# Side-chain preferences of a minibinder against a VanZ like family protein

A surface made mostly of leucine, alanine, valine and proline offers a binder few polar side chains to pair with. The problem is to bury that surface closely while satisfying the polar groups at its edges. Here the surface belongs to a VanZ like family protein from Roseobacteraceae, and an 83-residue minibinder meets it with two helices. All structures and changes in binding described here are computed, not measured.

Target sequence: MPYKTAVALTLALALLIGWGTLSPPGPPGPPMPYVDKLMHAAAFAVLVLPLTWVRARSALWLAPLALAYGGGIELIQPSFGRTAEWADLLADGIGIALGCLPGLIRARA

Starting binder sequence: SPEFEIAPIKFIIGNFKAFGALARYANQKILDYYIKEYKKNLGTPKGKELAKAIKDQKARMAFMDFAYDTMLSIIYTLLKKAQ

The predicted pose of the binder on its target:
């Protein structure tokens, strides 16, 4: 995968995540324990995987930037009528770590 | 080996499909719940709120399906190009 294509894919994924997390919520739904946290972790793993697989050193800048993006979403969610949650940012961080790991392992092998 | 060169795209496709399935499951459960509650609240202000929520949730799911299909098509095109 070319580096520029991986960057474009990452930008598209970031926009999708932003839309999915900032869209106004409807009325309260059924309880689904931990599904929301799993979605956060999976989304951020998907976000960082393309670039860090193509260039493992991208994690040096992409991981902090992706985490800052997740934190920024949490800070502005109340302005969009959504509840900010610390556990969401933790799930984002876990996802980022897991998403960066395959590229790091491949580079050290 | 050509298989090593397409491995990143296979990892991305697998992870993206897992994310899509989880997201679709969660959104379907929300829609089913809204429909159930709507049927309990016919002819009330809460029923009107739920009718709007059903419409909005269906629109959100339709857009997510479109975005998912578009992104999957892009990833697949990249996989085919790497062959």
């Amino acid at each position: 995968m070319p580096y520029k294509t991986a960057v474009a894919l990452t930008l598209a994924l970031a926009l999708l995540i932003g839309w999915g997390t900032l869209s106004p919520p409807g009325p309260p739904g059924p309880p689904m324990p931990y599904v929301d946290k799993l979605m956060h972790a999976a989304a951020f793993a998907v976000l960082v995987l393309p670039l860090t697989w193509v260039r493992a050193r991208s994690a040096l800048w992409l991981a902090p930037l992706a985490l800052a993006y997740g934190g920024g979403i949490e800070l502005i969610q109340p302005s969009f009528g959504r509840t900010a949650e610390w556990a969401d940012l933790l799930a984002d961080g876990i996802g980022i770590a897991l998403g960066c790991l395959p590229g790091l392992i491949r580079a050290r092998a | 080996s050509p298989e090593f060169e397409i491995a990143p795209i296979k990892f991305i496709i697998g992870n993206f499909k897992a994310f899509g399935a989880l997201a679709r499951y969660a959104n379907q459960k929300i829609l089913d719940y809204y429909i159930k509650e709507y049927k309990k609240n016919l002819g009330t202000p809460k029923g009107k709120e739920l009718a709007k929520a059903i419409k909005d949730q269906k629109a959100r799911m339709a857009f997510m399906d479109f975005a998912y299909d578009t992104m999957l098509s892009i990833i697949y095109t990249l996989l085919k190009k790497a062959q």

Each mutant is made from, and compared with, the parent, meaning the best design so far. Edits always refer to the binder.

## The proline-rich loop and the helical face

The binder is changed by Y34W/S73A. Its Y34, on helix 1, rests on target P27 and hydrogen bonds to that residue's backbone, while S73, on helix 2, has no lasting contact. What follows for predicted binding is essentially no net effect, and the parent stays. The mutant cannot be placed reliably on the target, so whether tryptophan takes over the tyrosine's role is unknown.

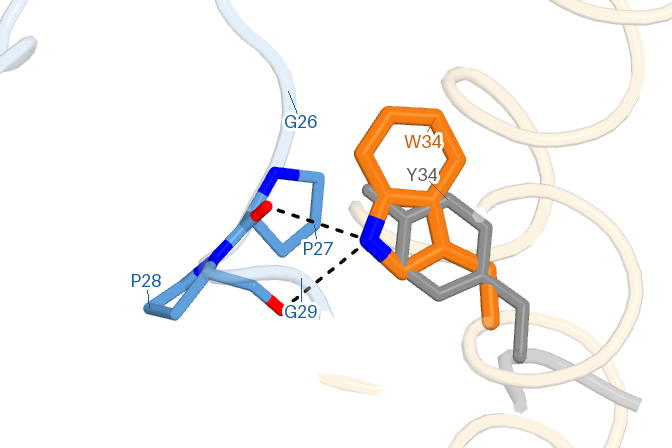
Y34W beside target G26, P27, P28 and G29, with the old side chain gray, the new one orange and target residues blue. Dashes in these pictures mark polar contacts in a single prediction; some don't hold up in repeat predictions, and the text doesn't count them.

In F19L/L78E, the helix 1 phenylalanine being replaced lies against target A42 and A43, and the helix 2 leucine against target T5. Should the binder carry both edits, its affinity is predicted to rise sharply, and this mutant becomes the parent. L19 keeps both alanines and adds target L13, M39 and V46, while E78 touches target P2 and hydrogen bonds to T5. Binder I12, F16 and Y68 also gain contacts. Leucine may fit between the target helices better than a rigid ring, and glutamate may suit the polar N-terminus, but their contributions cannot be separated.

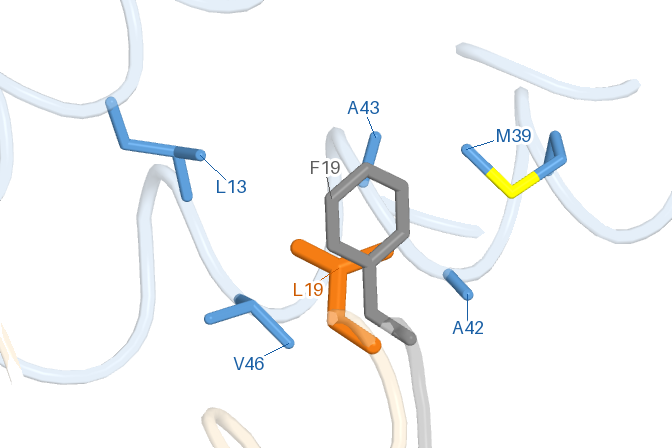
F19L among target L13, M39, A42, A43 and V46.

## The target's N-terminus and the opposite edge

R60M/E78Y replaces an arginine that lies on target W19 and hydrogen bonds to the G20 backbone, along with the glutamate at target P2 and T5. Predicted affinity, with the parent as reference, decreases greatly. M60 still meets W19, but its side chain cannot donate the hydrogen bond. Y78 keeps the glutamate's contacts, including the bond to T5, while binder I12, Y68 and I74 lose packing. The missing backbone bond or the loss of either charge could be responsible.

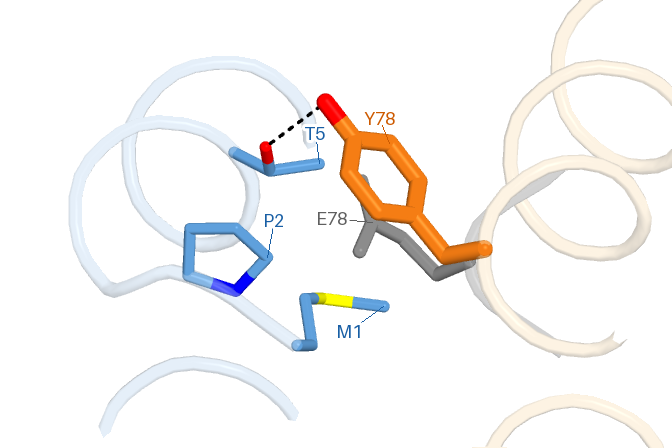
E78Y beside target M1, P2 and T5.

The binder is changed by E49R/E78N, at helix 2 glutamates that touch target P27 and target P2 and T5, respectively. What follows for modelled binding is severe impairment. R49 finds no stable partner, N78 only grazes the N-terminal residues, and binder Y68 leaves target L16. Asparagine is plausibly too short here, although the charge reversal at position 49 may also matter.

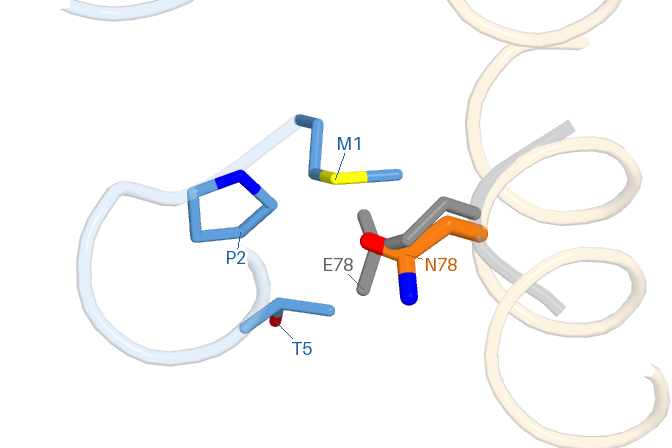
E78N with target M1, P2 and T5.

## The nonpolar helices and their margins

N15A/Y68F removes polar groups from two binder residues that face leucines, N15 at target L49 and Y68 at target L16. Should the binder carry this pair, its affinity is expected to rise, and both edits are carried forward. A15 only skims target V46 and L49, and F68 stays on L16. Binder R60 gains packing against target G20, while F11 leaves target P102 and E78 loses its hydrogen bond to T5. Removing an amide and a hydroxyl probably lowers the cost of shedding water against nonpolar partners.

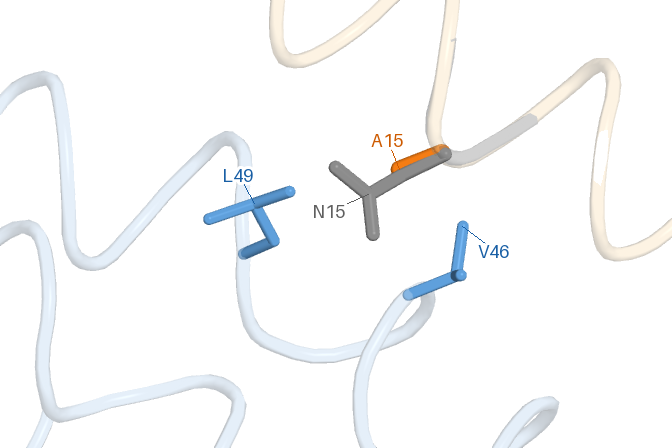
N15A next to target V46 and L49.

P8W/I12W enlarges two helix 1 residues, P8 on target W53 and I12 on target L49, P50 and W53. Computed affinity following these edits decreases steeply. The tryptophans keep those partners, with W8 adding target P102 and W12 adding target M1. The contacts do not explain the loss, though two bulky rings one turn apart may crowd each other.

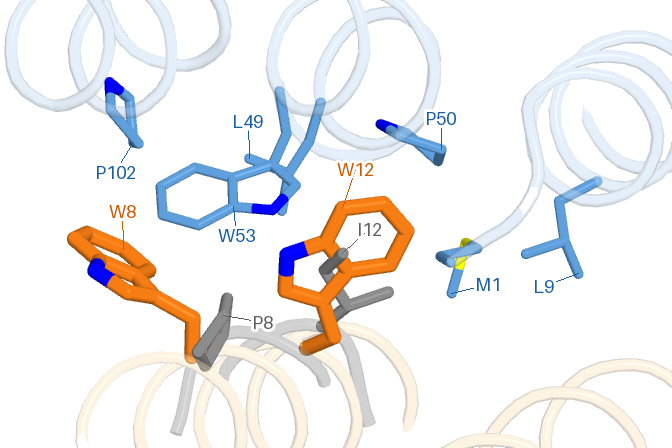
P8W and I12W near target M1, L49, P50, W53 and P102.

The binder is changed by I12L/A53G, at the same isoleucine and at a helix 2 alanine touching target P27. What follows for predicted binding is little net effect, and the parent is retained. L12 holds target L49 and P50 and trades W53 for M1, while G53 is left with only a faint contact to P27. Both modest changes appear tolerable, unless their effects cancel.

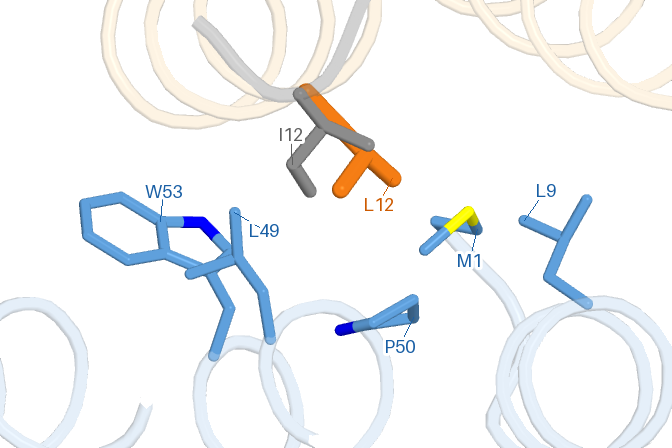
I12L among target M1, L9, L49, P50 and W53.

E49Q/E78L neutralizes the glutamate on target P27 and the one on target P2 and T5. Should the binder carry these edits, its modelled affinity will fall a long way. Q49 still meets P27, but L78 reaches only T5, and binder I12 and F16 lose contacts around target V46, P50 and W53. The parent already lacks the hydrogen bond to T5, so charge is a more plausible factor, perhaps through attraction of E78 to the target's terminal amino group. A cost from E49Q remains possible.

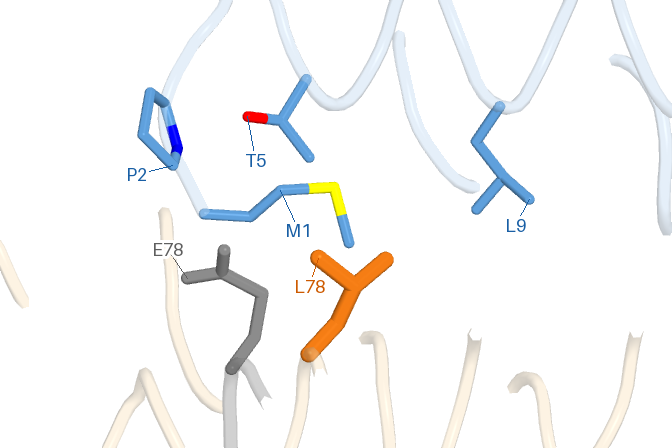
E78L beside target M1, P2, T5 and L9.

I75L alters a single helix 2 residue that sits against target L9. Predicted affinity, relative to the parent, is maintained, and the edit is not adopted. L75 meets the same leucine, suggesting that this contact is insensitive to where the side chain branches.

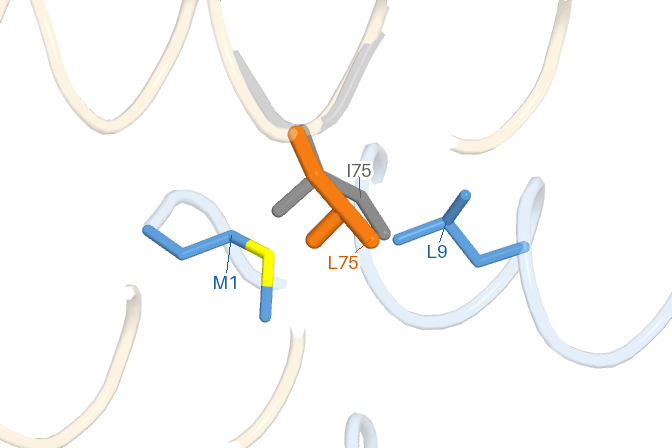
I75L near target M1 and L9.

The binder is changed by A15W/M71W. Its A15 lightly brushes target V46 and L49, and M71 lies across target L9, A12 and L13. What follows for computed binding is strong impairment. Both tryptophans reach V46, and W71 hydrogen bonds to the L9 backbone but gives up A12 and L13. Binder I12, F16 and L19 all lose packing, which suggests that the rings wedge helix 1 out of its close fit.

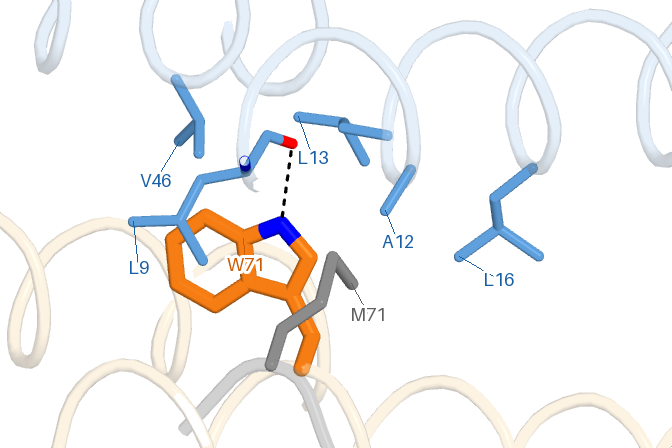
M71W among target L9, A12, L13, L16 and V46.

F16P/L19V affects the middle of helix 1, where F16 touches target L13, V46 and P50, and L19 touches target L13, A42, A43 and V46. Should the binder carry both edits, its affinity is predicted to fall heavily. No dependable bound arrangement emerges. Proline lacks the backbone NH that a helix needs, and valine is shorter than leucine, so both the helix and its packing may suffer.

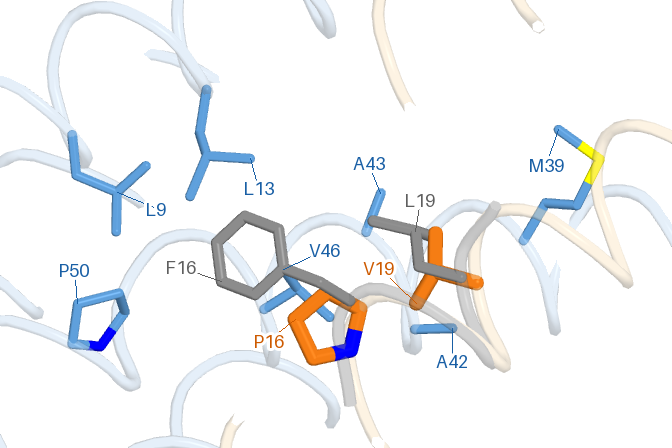
F16P and L19V with target L13, A42, A43, V46 and P50.

## The loop and its flanking helices

L22Y/Y34H replaces a leucine against target L38 and M39, and the tyrosine that hydrogen bonds to the backbone of target P27. Expected affinity following these edits decreases greatly. The mutant's placement is too uncertain to assign contacts. Tyrosine may be too large or polar at position 22, and histidine may be too short to reach the loop backbone.

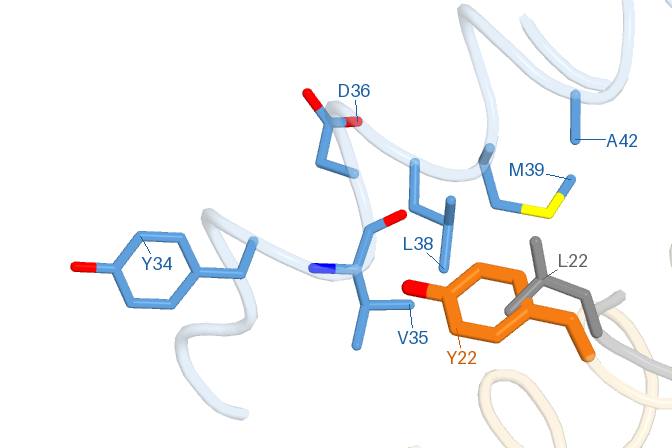
L22Y, with the mutant laid onto the parent's pose, near target Y34, V35, D36, L38, M39 and A42.

The binder is changed by Y33V/R60Y. Its Y33 covers target G29 and P30, while R60 lies along target W19 and G20 and hydrogen bonds to the latter's backbone. What follows for predicted binding is major impairment. Without a trustworthy model of the complex, the cause is conjectural: valine offers the loop no flat ring, and tyrosine lacks arginine's charge and flexible reach.

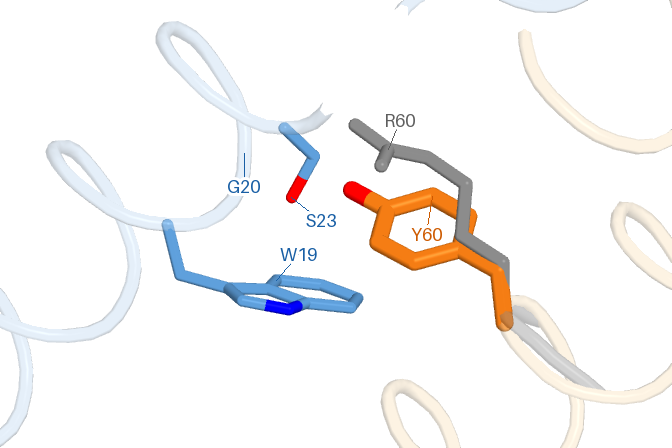
R60Y, with the mutant superimposed on the parent's pose, beside target W19, G20 and S23.

A53M/M71Q alters the alanine on target P27 and the methionine on target L9, A12 and L13. Should the binder carry this pair, its computed affinity will fall sharply. M53 touches target G26 and P27, but binder Y34 and E49 lose their packing against P27, as though displaced. Q71 loses target L13 and brings an amide to a nonpolar patch. Either edit could account for the decline.

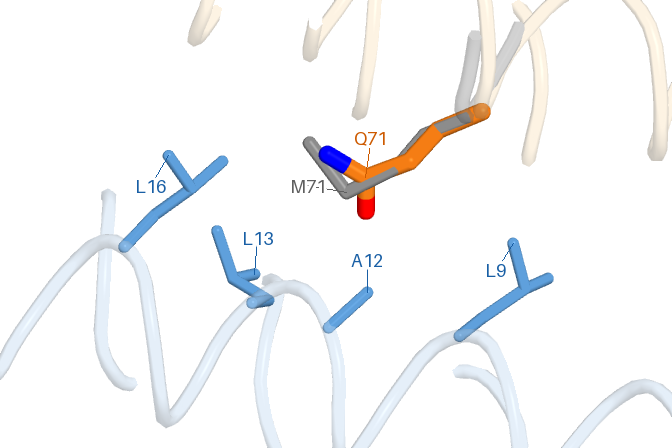
M71Q against target L9, A12, L13 and L16.

## The rim around target W53, M32 and L9

P8G replaces the helix 1 proline that rests on target W53. Predicted affinity, with the parent as reference, increases, and this mutant becomes the parent. G8 scarcely reaches W53, but binder E5 gains a hydrogen bond to the backbone of target M1, and F11 regains target P102. The gain belongs to this edit alone, possibly because removing the proline ring lets the start of the helix settle against the target.

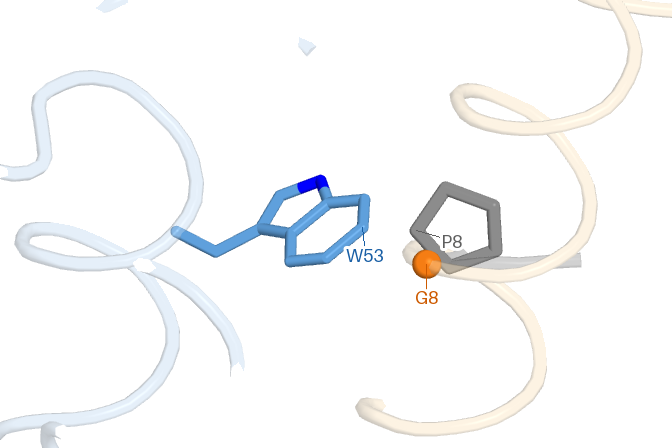
P8G beside target W53.

The binder is changed by K29V, at a helix 1 lysine lying against target M32. What follows for modelled binding is no appreciable effect, so lysine stays. V29 keeps the contact, which suggests that the methionine needs only a hydrocarbon neighbor and that the charge contributes little.

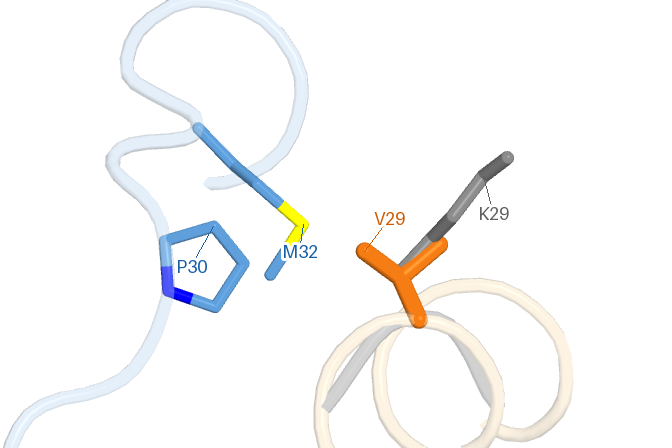
K29V near target P30 and M32.

G8F/A26I enlarges two residues with only glancing contacts, G8 at target W53 and A26 at target M32, V35 and M39. Should the binder carry these edits, its affinity is expected to fall. F8 lies against target L49 and W53, and I26 against V35 and M39, but binder F11 loses target P102 and I12 loses W53. Bulk at position 8 may compete with neighboring side chains, although A26I could share the cost.

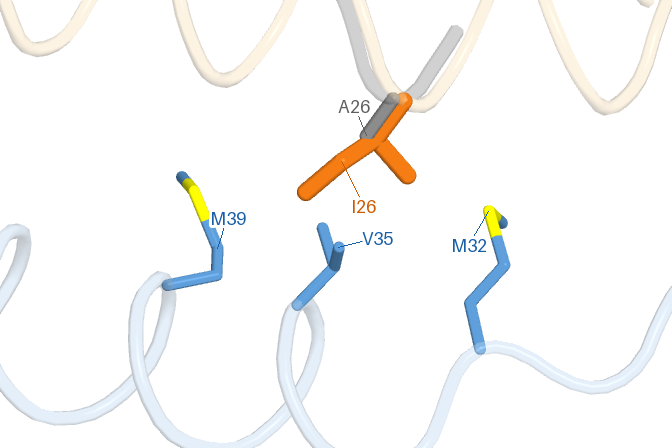
A26I among target M32, V35 and M39.

I75V shortens the isoleucine that touches target L9. Computed affinity following this edit is maintained, and the parent stands. V75 still meets L9, and binder F16 and L50 pick up target L9 and P27, respectively. Together with I75L, this suggests that position 75 accepts a range of aliphatic side chains.

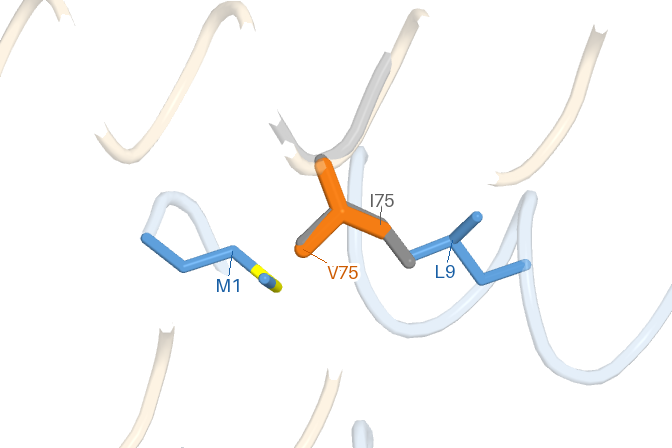
I75V beside target M1 and L9.

## The interface as a whole

The best design is P8G/N15A/F19L/Y68F/L78E. It is predicted to bind far better than the starting binder, and its interface is modelled with confidence.

Final binder sequence: SPEFEIAGIKFIIGAFKALGALARYANQKILDYYIKEYKKNLGTPKGKELAKAIKDQKARMAFMDFAFDTMLSIIYTELKKAQ

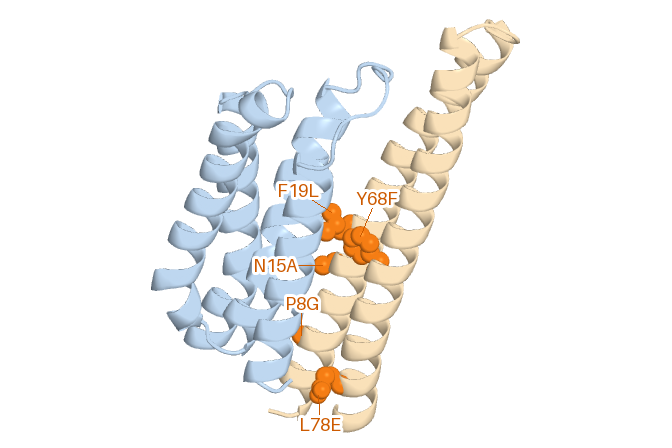
The whole final complex, with the target pale blue, the binder pale orange and side chains that differ from the start as orange spheres.

The predictions favor a continuous nonpolar face with closely matched side chains. On binder helix 1, I12, F16, L19 and L22 cover the target from W53 through V46 to L38. On helix 2, F63 and M64 meet target W19, F68 meets L16, and M71, I74 and I75 gather around L9. Small residues are favored at binder positions 8, 15 and 53, with the clearest evidence for glycine at 8. Positions 29 and 75 tolerate the aliphatic replacements tried.

At the edges, the predictions favor glutamate at binder position 78 by the target's N-terminus, arginine at 60 bonded to the target G20 backbone, and aromatic rings at 33 and 34 along the loop, with E49 beside them. These preferences rest on paired edits and are correspondingly less certain. With the same caution, the predictions argue against large rings at binder positions 8, 12, 15, 22 and 71, proline within helix 1, and polar groups facing the target's leucines. Added contact is best avoided where it displaces neighbors that already fit.